Engineering a nanobody against Staphylococcus aureus SAR0734

The target is the UPF0178 protein SAR0734: MTHIIIDGDACPVVDSIIDLTTETGIFVTIIRSFSHFSNQLYPPHVSTLYVDDGPDAVDYKIVQLSTKDDIVITQDYGLASLLVDKVLIVMHHNGKIYNSKNIQQLLDKRYMNAQIRKQGGRHKGPPPFTKQDQKVFEKSLLRVIHRIKELD

The starting binder is a nanobody (VHH): EVQLVESGGGLVQAGGSLRLFCAASGFTDSSDVMAWLRQAPGKRREWVADILPFGFTLYADSVKDRFTISRDNAKNTVSLQMNSLKPEDTAIYFCARVDYYINYRGGPTAEKYAYWGQGTQVTVSS

Folding the sequences together gives this model.
């Protein structure tokens, strides 16, 4: 019954998720806006759902579709804050799993970066996504899948 | 190259507490998945708890709310705080690093290695 829902706009780990879920009985839905259209063919356990390019359209669809049994992959802290008490797990593509405590800390950091930009100061943007980041994500997701399957 | 040494086991009365430690050499950062497992006499080894990258924790139902896994990166240790101990918690406790091998050609993912320590005995008397 576990379903993985991917916030598919600018998600660097889609292929990793597909590989880790192959032959597991876990289905994957990728939510994308039409501006991120892809011709890539996916295995039968993977579906893509396209939404209009309106602001927050992807986020709204994810909130609508997700249930207590689902894993949601997103880098959007605002979306994650809506989901941490609704779904099984919300995970960033770097492998970090959100909870109420760390979401507040991450929102506070985002506020400080916005204040620095308003003052004309320089601030360090997010680091590039690396192969090590991908490996960390894969370890985290695979362990979660392993625990879910052993509970079934 | 990876070596795991458990310590902190012993004899304790039911309802008591113990803290186990796992010293790791050859690796140590928050990016590793570490686990505690246990094996009671005549039973197969069972999973107890995980600590994932960035400190997220998972627990078996039998120990949830009584046990706490944590990681100290400065000391390269993983620990297991065990409270409200029961006779059924009697076992050899093992620390492990969880490794996975991912088949990048689209095949099933397989665990490549699981590194285990020698274990530490926990005995809970009734």
């Amino acid at each position: 019954m576990t379903h993985i829902i991917i916030d598919g706009d600018a998600c660097p780990v889609v292929d990793s998720i597909i590989d880790l879920t192959t032959e597991t009985g876990i289905f994957v839905t990728i939510i994308r806006s039409f501006s991120h259209f892809s011709n890539q063919l996916y295995p039968p356990h993977v579906s893509t759902l396209y939404v209009d390019d309106g602001p927050d359209a992807v986020d709204y669809k994810i909130v609508q579709l997700s249930t207590k049994d689902d894993i949601v992959i997103t880098q959007d802290y605002g979306l994650a804050s809506l989901l941490v008490d609704k779904v099984l797990i919300v995970m960033h593509h770097n492998g970090k799993i959100y909870n109420s405590k760390n979401i507040q800390q991450l929102l506070d950091k985002r506020y400080m970066n916005a204040q620095i930009r308003k003052q004309g100061g320089r601030h360090k943007g997010p680091p590039p996504f690396t192969k090590q980041d991908q490996k960390v994500f894969e370890k985290s997701l695979l362990r979660v899948i392993h625990r879910i399957k052993e509970l079934d | 190259e990876v070596q795991l040494v458990e310590s902190g086991g012993g004899l304790v009365q039911a309802g008591g507490s113990l803290r186990l430690f796992c010293a790791a050499s050859g690796f140590t950062d928050s990016s590793d998945v570490m686990a505690w497992l246990r094996q009671a006499p005549g039973k197969r080894r069972e999973w107890v708890a995980d600590i994932l990258p960035f400190g997220f924790t998972l627990y078996a139902d039998s120990v949830k709310d009584r046990f706490t896994i944590s990681r100290d990166n400065a000391k390269n240790t993983v620990s297991l705080q065990m409270n409200s101990l029961k006779p059924e918690d009697t076992a050899i406790y093992f620390c492990a690093r969880v490794d996975y091998y991912i088949n990048y050609r689209g095949g099933p993912t397989a665990e490549k290695y699981a590194y285990w320590g020698q274990g530490t005995q926990v005995t809970v008397s009734s």

The site centres on a target helix bearing Val136, Lys139, Ser140, Leu142, Arg143 and Arg147, beside a loop running from Asn94 to Ile97. The nanobody meets it with its three binding loops, CDR1 to CDR3, and framework residue Trp47. Numbering is sequential along each chain and follows no antibody scheme. All structures and binding effects are computed, not measured, and may be mistaken. Each mutant is made from and compared with the reference, the best design so far.

Mutant 1 combines p.Val33Ile in CDR1 with p.Tyr100Phe, p.Pro108Arg and p.Thr109Leu in CDR3, and is predicted to boost binding. Whereas Thr109 has no lasting contact, Leu109 rests against target Leu20 and Leu142. Phe100 keeps the tyrosine's contact with target Leu142 and adds Lys139 and Arg143. Ile33 retains the valine's partners, and position 108 has no steady partner in either form. Greater nonpolar burial plausibly explains the gain, though no one substitution can be credited. This mutant becomes the reference.

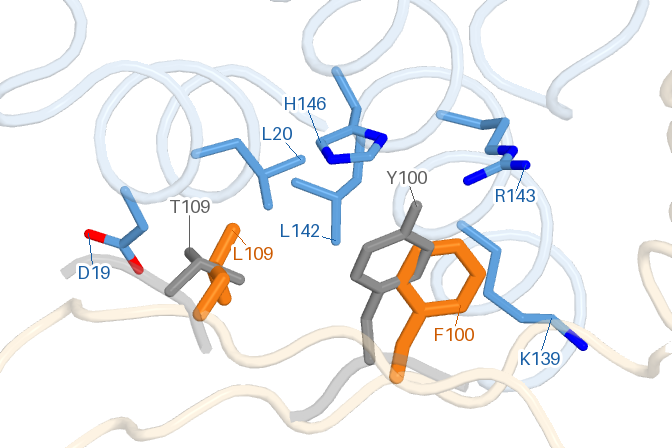
The substitutions p.Tyr100Phe and p.Thr109Leu, with old side chains gray, new ones orange and target residues, including Leu20, Lys139 and Leu142, blue. Only one of the repeated predictions is pictured each time, with dashes for its possible hydrogen bonds; the description keeps to bonds found in a majority of the models.

Mutant 2 carries p.Ser31Arg in CDR1 and p.Asp50Gly and p.Pro53Leu in CDR2, and is predicted to be severely damaging. In the reference, Ser31 makes a backbone hydrogen bond to target Lys139, Asp50 forms a salt bridge with target Arg143, and Pro53 lies against target Val136. The mutant cannot be placed reliably, so its contacts are unknown. Removing the charge opposite Arg143 is one likely cause.

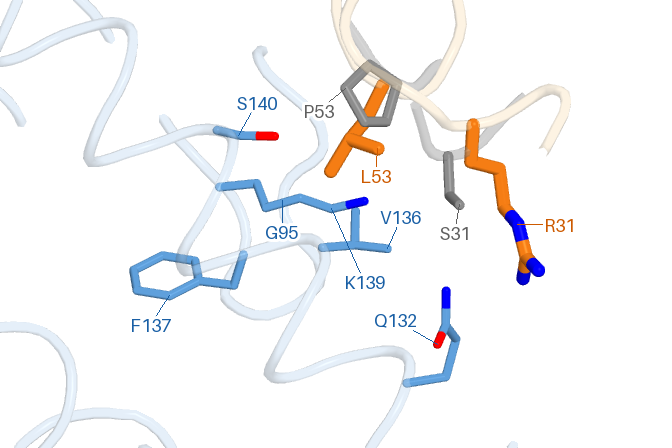
The substitutions p.Ser31Arg and p.Pro53Leu, overlaid on the reference pose near target Val136, Lys139 and Ser140.

Mutant 3, with p.Asp50His and p.Phe56Ile in CDR2 and p.Glu111Thr in CDR3, is expected to be a much weaker binder. Reference Glu111 joins Asp50 in pairing with target Arg143 and also hydrogen bonds to target His146, while Phe56 covers target Ile97. No dependable complex emerges, perhaps because the arginine loses both acidic partners.

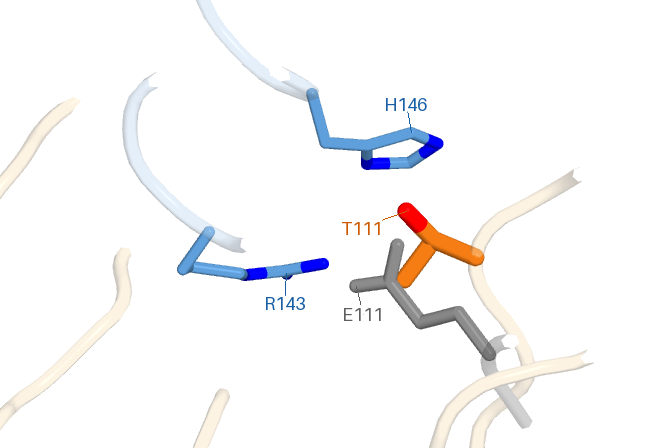
The substitution p.Glu111Thr, overlaid on the reference pose beside target Arg143 and His146.

Mutant 4 pairs p.Ala35Asp in CDR1 with p.Glu111Asp and is predicted to diminish binding. Where Ala35 only grazes target Arg143, Asp35 forms salt bridges with both Arg143 and Arg147. However, Asp111, one methylene shorter than glutamate, keeps the hydrogen bond to target His146 but loses the bridge to Arg143 and sits near the like charge of target Glu150. Nearby packing also shifts. The new ion pairs apparently fail to offset these costs.

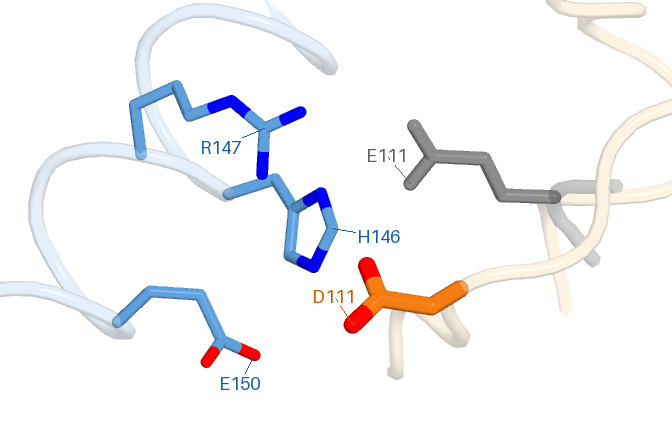
The substitution p.Glu111Asp near target His146, Arg147 and Glu150, with the reference overlaid on the mutant's pose.

Mutant 5 joins p.Phe56Tyr to the CDR3 substitutions p.Val98Leu, p.Ile102Thr and p.Glu111Ser, and is predicted to destabilize the complex greatly. In the reference, Val98 and Glu111 both engage target Arg143, while Ile102 has no regular partner. The new arrangement is uncertain, but serine cannot supply a salt bridge and leucine may crowd the arginine.

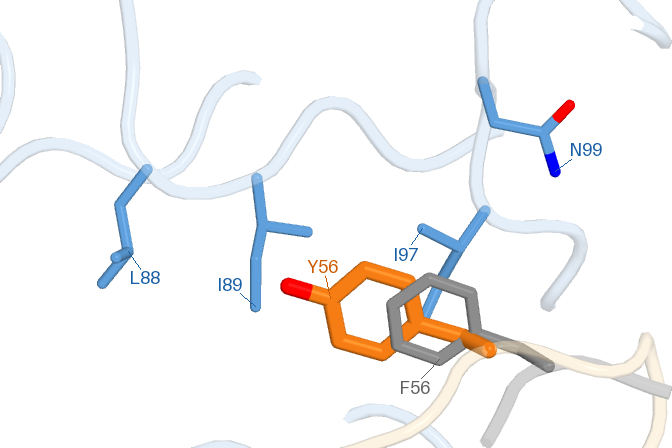
The substitution p.Phe56Tyr with target Leu88, Ile89, Ile97 and Asn99.

In mutant 6, the set p.Ser31Ala, p.Ile33Ala, p.Phe54Leu and p.Ile102Phe is predicted to diminish binding sharply. Reference Ile33 lies against target Lys139 and Arg143, and the CDR2 ring of Phe54 spans target Asn94, Gly95 and Lys96. Smaller side chains might leave both surfaces poorly covered, although there is no trustworthy model to confirm this.

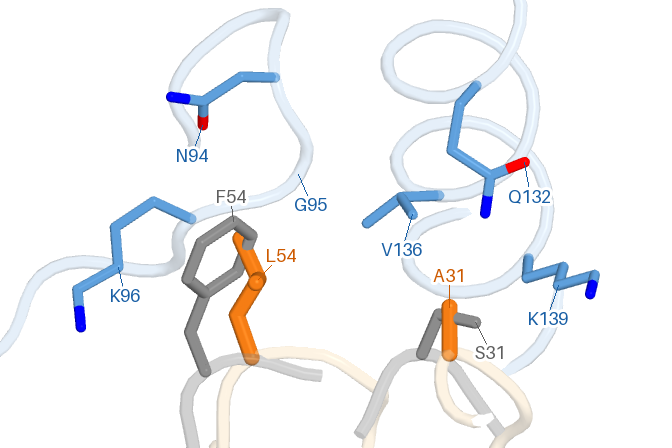
The substitutions p.Phe54Leu and p.Ser31Ala with target Asn94 to Lys96, Val136 and Lys139.

Mutant 7, carrying p.Pro53Leu and p.Phe100Ser, is expected to be a far weaker binder. Its position on the target is unresolved. Serine lacks the ring that Phe100 sets against target Lys139, Leu142 and Arg143, and replacing proline may loosen CDR2 where it meets target Val136. Either could account for the loss.

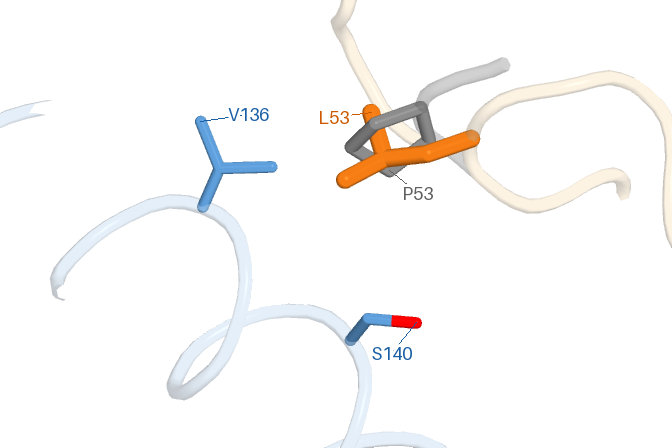
The substitution p.Pro53Leu beside target Val136 and Ser140.

Mutant 8 introduces p.Ser31Ala, p.Phe56Trp, p.Ile102Tyr and p.Tyr104Arg, and is predicted to be damaging. The larger Trp56 reaches target Ile89 as well as Ile97, but Ala31 lacks the backbone hydrogen bond to target Lys139. In CDR3, Tyr102 only brushes target Glu138, and position 104 remains unengaged. The lost bond may outweigh the extra packing.

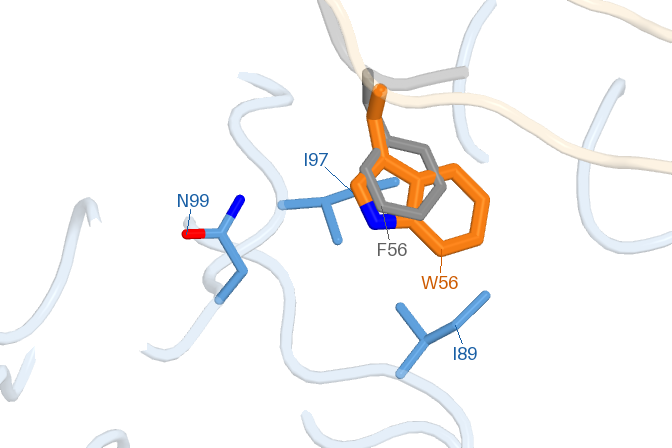
The substitution p.Phe56Trp with target Ile89, Ile97 and Asn99.

Mutant 9 combines p.Ile33Gln with p.Leu52Gln and p.Phe54Tyr in CDR2, and is predicted to destabilize the complex severely. Reference Leu52 sits against target Ser140, with Ile33 also on the target helix and Phe54 on the adjacent loop. No convincing binding mode is found. All three substitutions add polar groups, which are costly to bury without hydrogen bond partners and may therefore disrupt this packing.

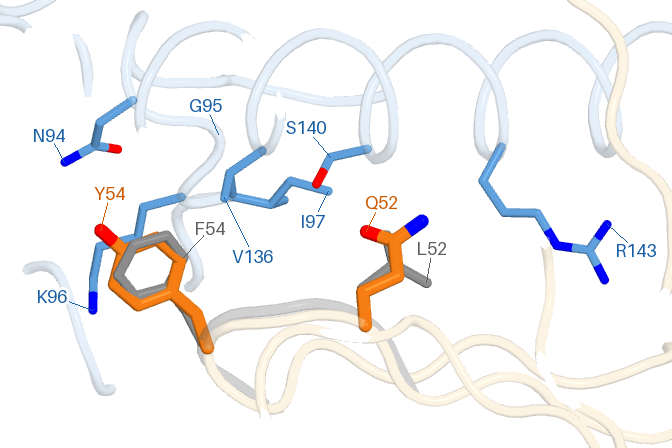
The substitutions p.Phe54Tyr and p.Leu52Gln, overlaid on the reference pose near target Asn94 to Ile97 and Ser140.

Mutant 10, with p.Ser31Asn, p.Leu52Asn and p.Tyr113Val, is predicted to be highly damaging. In the reference CDR3, Tyr113 leans on target Arg143 and hydrogen bonds to it and to Arg147. The mutant's contacts cannot be assigned, but valine has neither the reach nor the hydroxyl for this role, and a polar residue at binder position 52 may add to the cost.

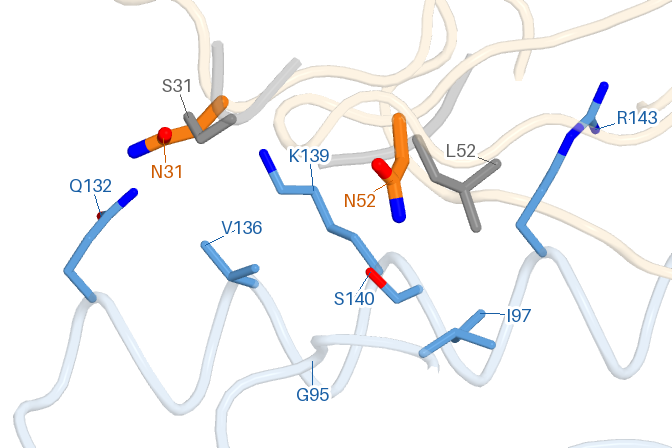
The substitutions p.Leu52Asn and p.Ser31Asn, overlaid on the reference pose near target Val136, Lys139 and Ser140.

Mutant 11 pairs p.Ser31Thr with p.Phe56Tyr and is predicted to be advantageous. Thr31 preserves the backbone hydrogen bond to target Lys139 and, with its extra methyl group, also meets target Val136. Tyr56 keeps the contact with target Ile97, and binder Leu58 now touches target Arg147. Adding packing while keeping the hydrogen bond seems to help. The result also suggests that Tyr56 alone does not explain the loss in mutant 5. Both substitutions pass into the reference.

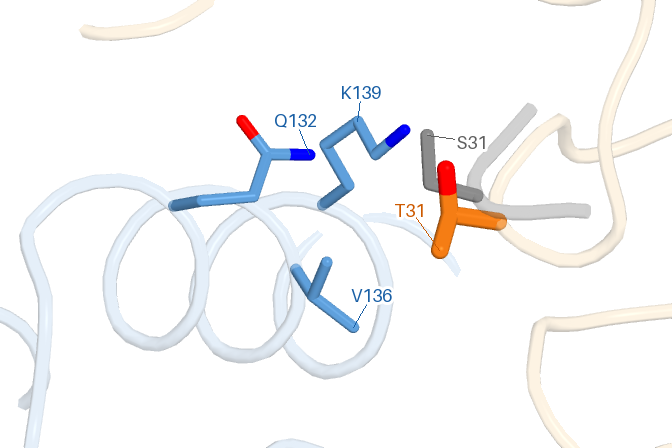
The substitution p.Ser31Thr with target Gln132, Val136 and Lys139.

Mutant 12 carries p.Asp32Glu, p.Asp50Tyr and p.Tyr56Gln, and is expected to be a much weaker binder. Asp32 in CDR1 only skims target Lys139 in the reference. The likelier causes are a bulky neutral ring replacing the acid at target Arg143 and the loss of aromatic cover over target Ile97, though the model is too uncertain to show either.

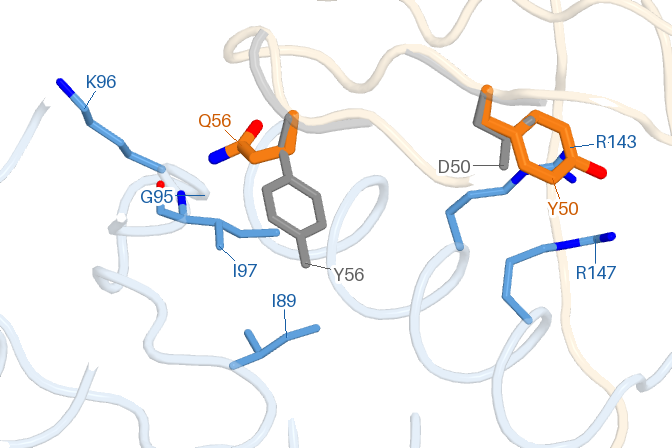
The substitutions p.Tyr56Gln and p.Asp50Tyr, overlaid on the reference pose near target Ile97, Arg143 and Arg147.

In mutant 13, the combination of p.Asp50Tyr, p.Pro53Gly, p.Val98Tyr and p.Glu111Gln is predicted to diminish binding greatly. No clear docking results. Glutamine matches glutamate in length but has no charge, so target Arg143 is denied both salt bridges, and the two new tyrosines may crowd it as well.

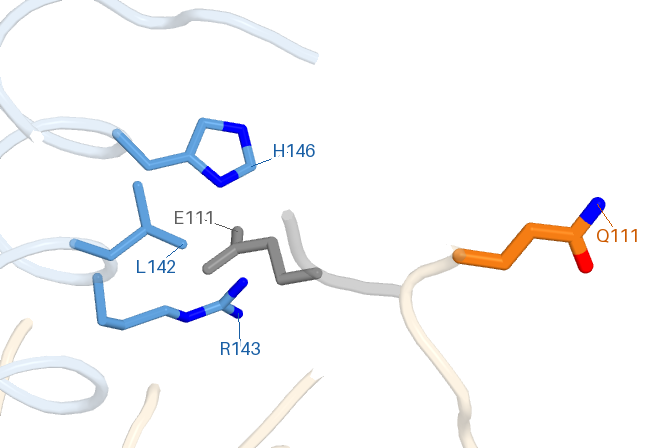
The substitution p.Glu111Gln, overlaid on the reference pose beside target Leu142, Arg143 and His146.

Mutant 14 alters CDR3 with p.Ala110Leu and p.Tyr113Phe, and is predicted to destabilize the complex. Phe113 still lies against target Arg143 but loses the tyrosine's hydrogen bond, suggesting that the hydroxyl is useful. Leu110 gives up alanine's faint contact with target Leu142. Nearby, the reference contacts of Arg108 with target Thr22 and of Leu109 with target Glu138 also disappear, so a shift in the loop may contribute.

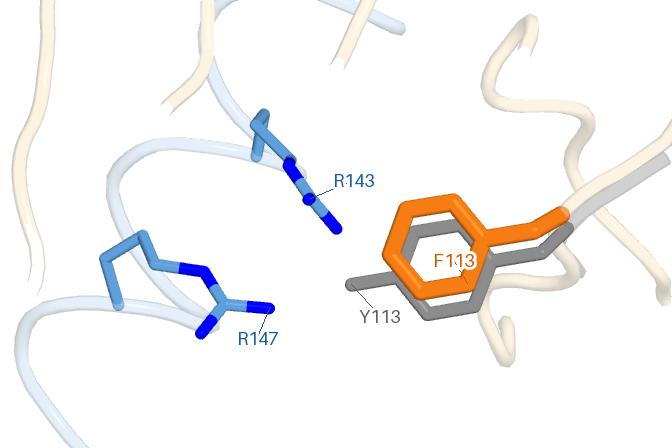
The substitution p.Tyr113Phe beside target Arg143 and Arg147.

Mutant 15 introduces p.Leu52Ser, p.Val98Tyr, p.Arg108Tyr and p.Glu111Leu, and is predicted to be severely damaging. In the current reference, Arg108 forms a salt bridge with target Glu23, as Glu111 does with target Arg143. The mutant's placement is doubtful, but neither bridge is possible with neutral replacements, and packing at binder positions 52 and 98 probably suffers too.

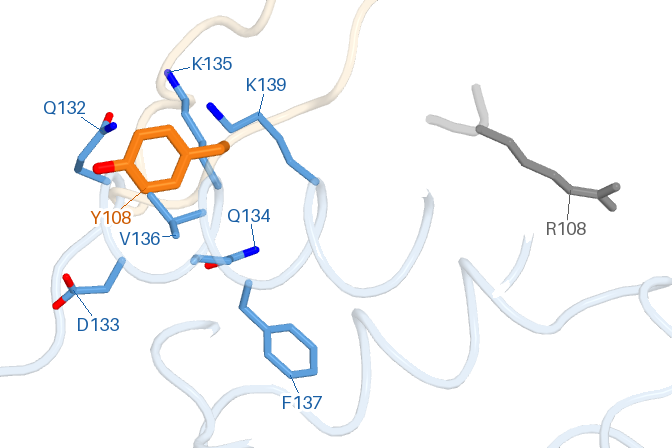
The substitution p.Arg108Tyr, overlaid on the reference pose with target Gln132 to Phe137 and Lys139.

Mutant 16, with p.Asp32Ile, p.Pro53Glu, p.Leu58Pro and p.Phe100Tyr, is expected to be a far weaker binder. Reference Pro53, Leu58 and Phe100 contact target Val136, Arg147 and Leu142, respectively. Without a credible complex, the cause is conjecture: Glu53 would bring charge to a nonpolar contact, and Pro58 could distort the CDR2 backbone.

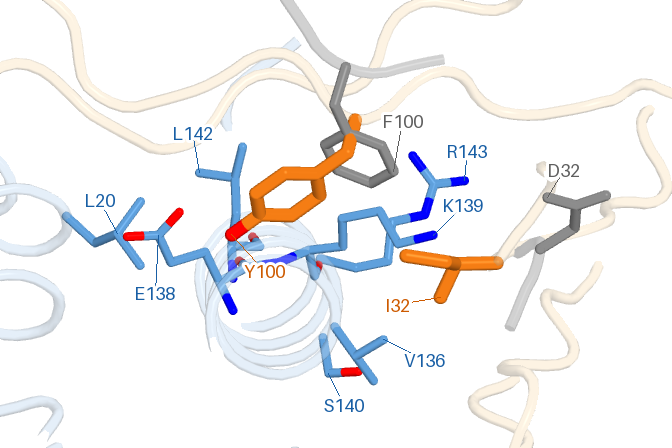
The substitutions p.Phe100Tyr and p.Asp32Ile, overlaid on the reference pose near target Lys139, Leu142 and Arg143.

Mutant 17 restores two starting residues through p.Tyr56Phe and p.Leu109Thr, and is predicted to diminish binding. Phe56 keeps target Ile97 and adds Ile89. Thr109, however, retains only target Leu142, losing leucine's contacts with Leu20 and Glu138, and Arg108 no longer rests on target Thr22. With mutant 1, this points to the value of leucine at 109, although the two reversions are not separated.

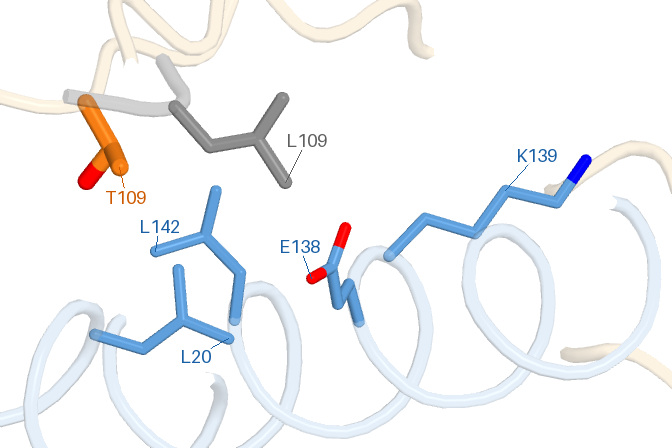
The substitution p.Leu109Thr with target Leu20, Glu138, Lys139 and Leu142.

Mutant 18 combines p.Gly55Asp in CDR2 with p.Tyr104Pro and p.Gly106Thr in CDR3, and is predicted to stabilize the complex. None of these positions holds a persistent target contact before or after, so contacts do not explain the gain. Replacing two glycines and adding a proline might stiffen the loops and lower the entropic cost of binding. This mutant becomes the reference.

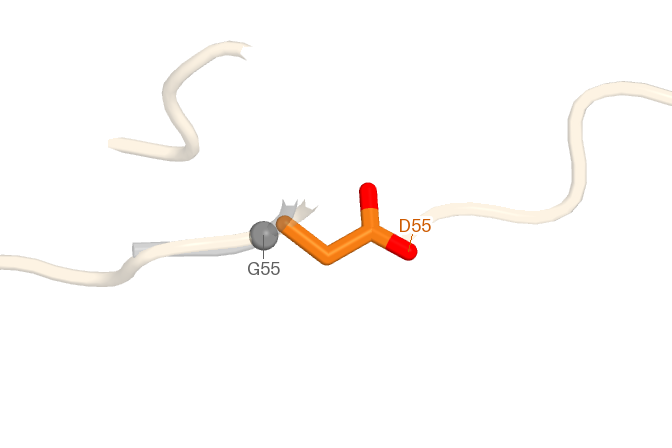
The substitution p.Gly55Asp, with no target residue close enough to be drawn.

Mutant 18, which inherits the substitutions of mutants 1 and 11, is the best design overall. Its interface is modelled with confidence, and it is expected to be a much stronger binder than the starting nanobody.

Its sequence is: EVQLVESGGGLVQAGGSLRLFCAASGFTDSTDIMAWLRQAPGKRREWVADILPFDYTLYADSVKDRFTISRDNAKNTVSLQMNSLKPEDTAIYFCARVDFYINPRTGRLAEKYAYWGQGTQVTVSS

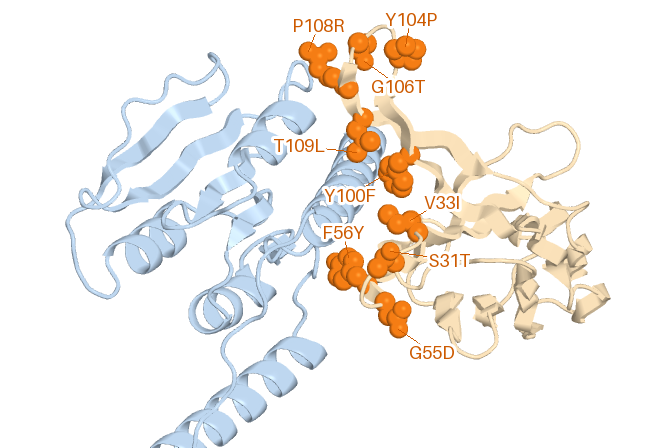
The final complex, with the target pale blue, the binder pale orange and side chains that differ from the start shown as orange spheres.

The predictions favor a binder that surrounds target Arg143. Asp50 and the long Glu111 supply negative charge, Tyr113 supplies a hydrogen bond, and Ile33 and Val98 provide compact nonpolar packing, with Trp47 against neighboring target Arg147. Along the same helix, they favor Thr31 and Pro53 at target Val136, Leu52 at target Ser140, and Phe100 at target Lys139 and Leu142. Aromatic rings at binder positions 54 and 56 cover the target loop, while Leu109 extends the interface to target Leu20 and Arg108 pairs with target Glu23.

Because every mutant changes several residues, these preferences are inferences. The predictions argue against removing either acid, shortening Glu111, dropping the Tyr113 hydroxyl, enlarging Val98, replacing Pro53, or putting small or polar side chains at binder positions 33, 52, 100 and 109. They favor modest additions of nonpolar surface, and possibly stiffer loops, that leave the salt bridges and hydrogen bond to target Arg143 intact.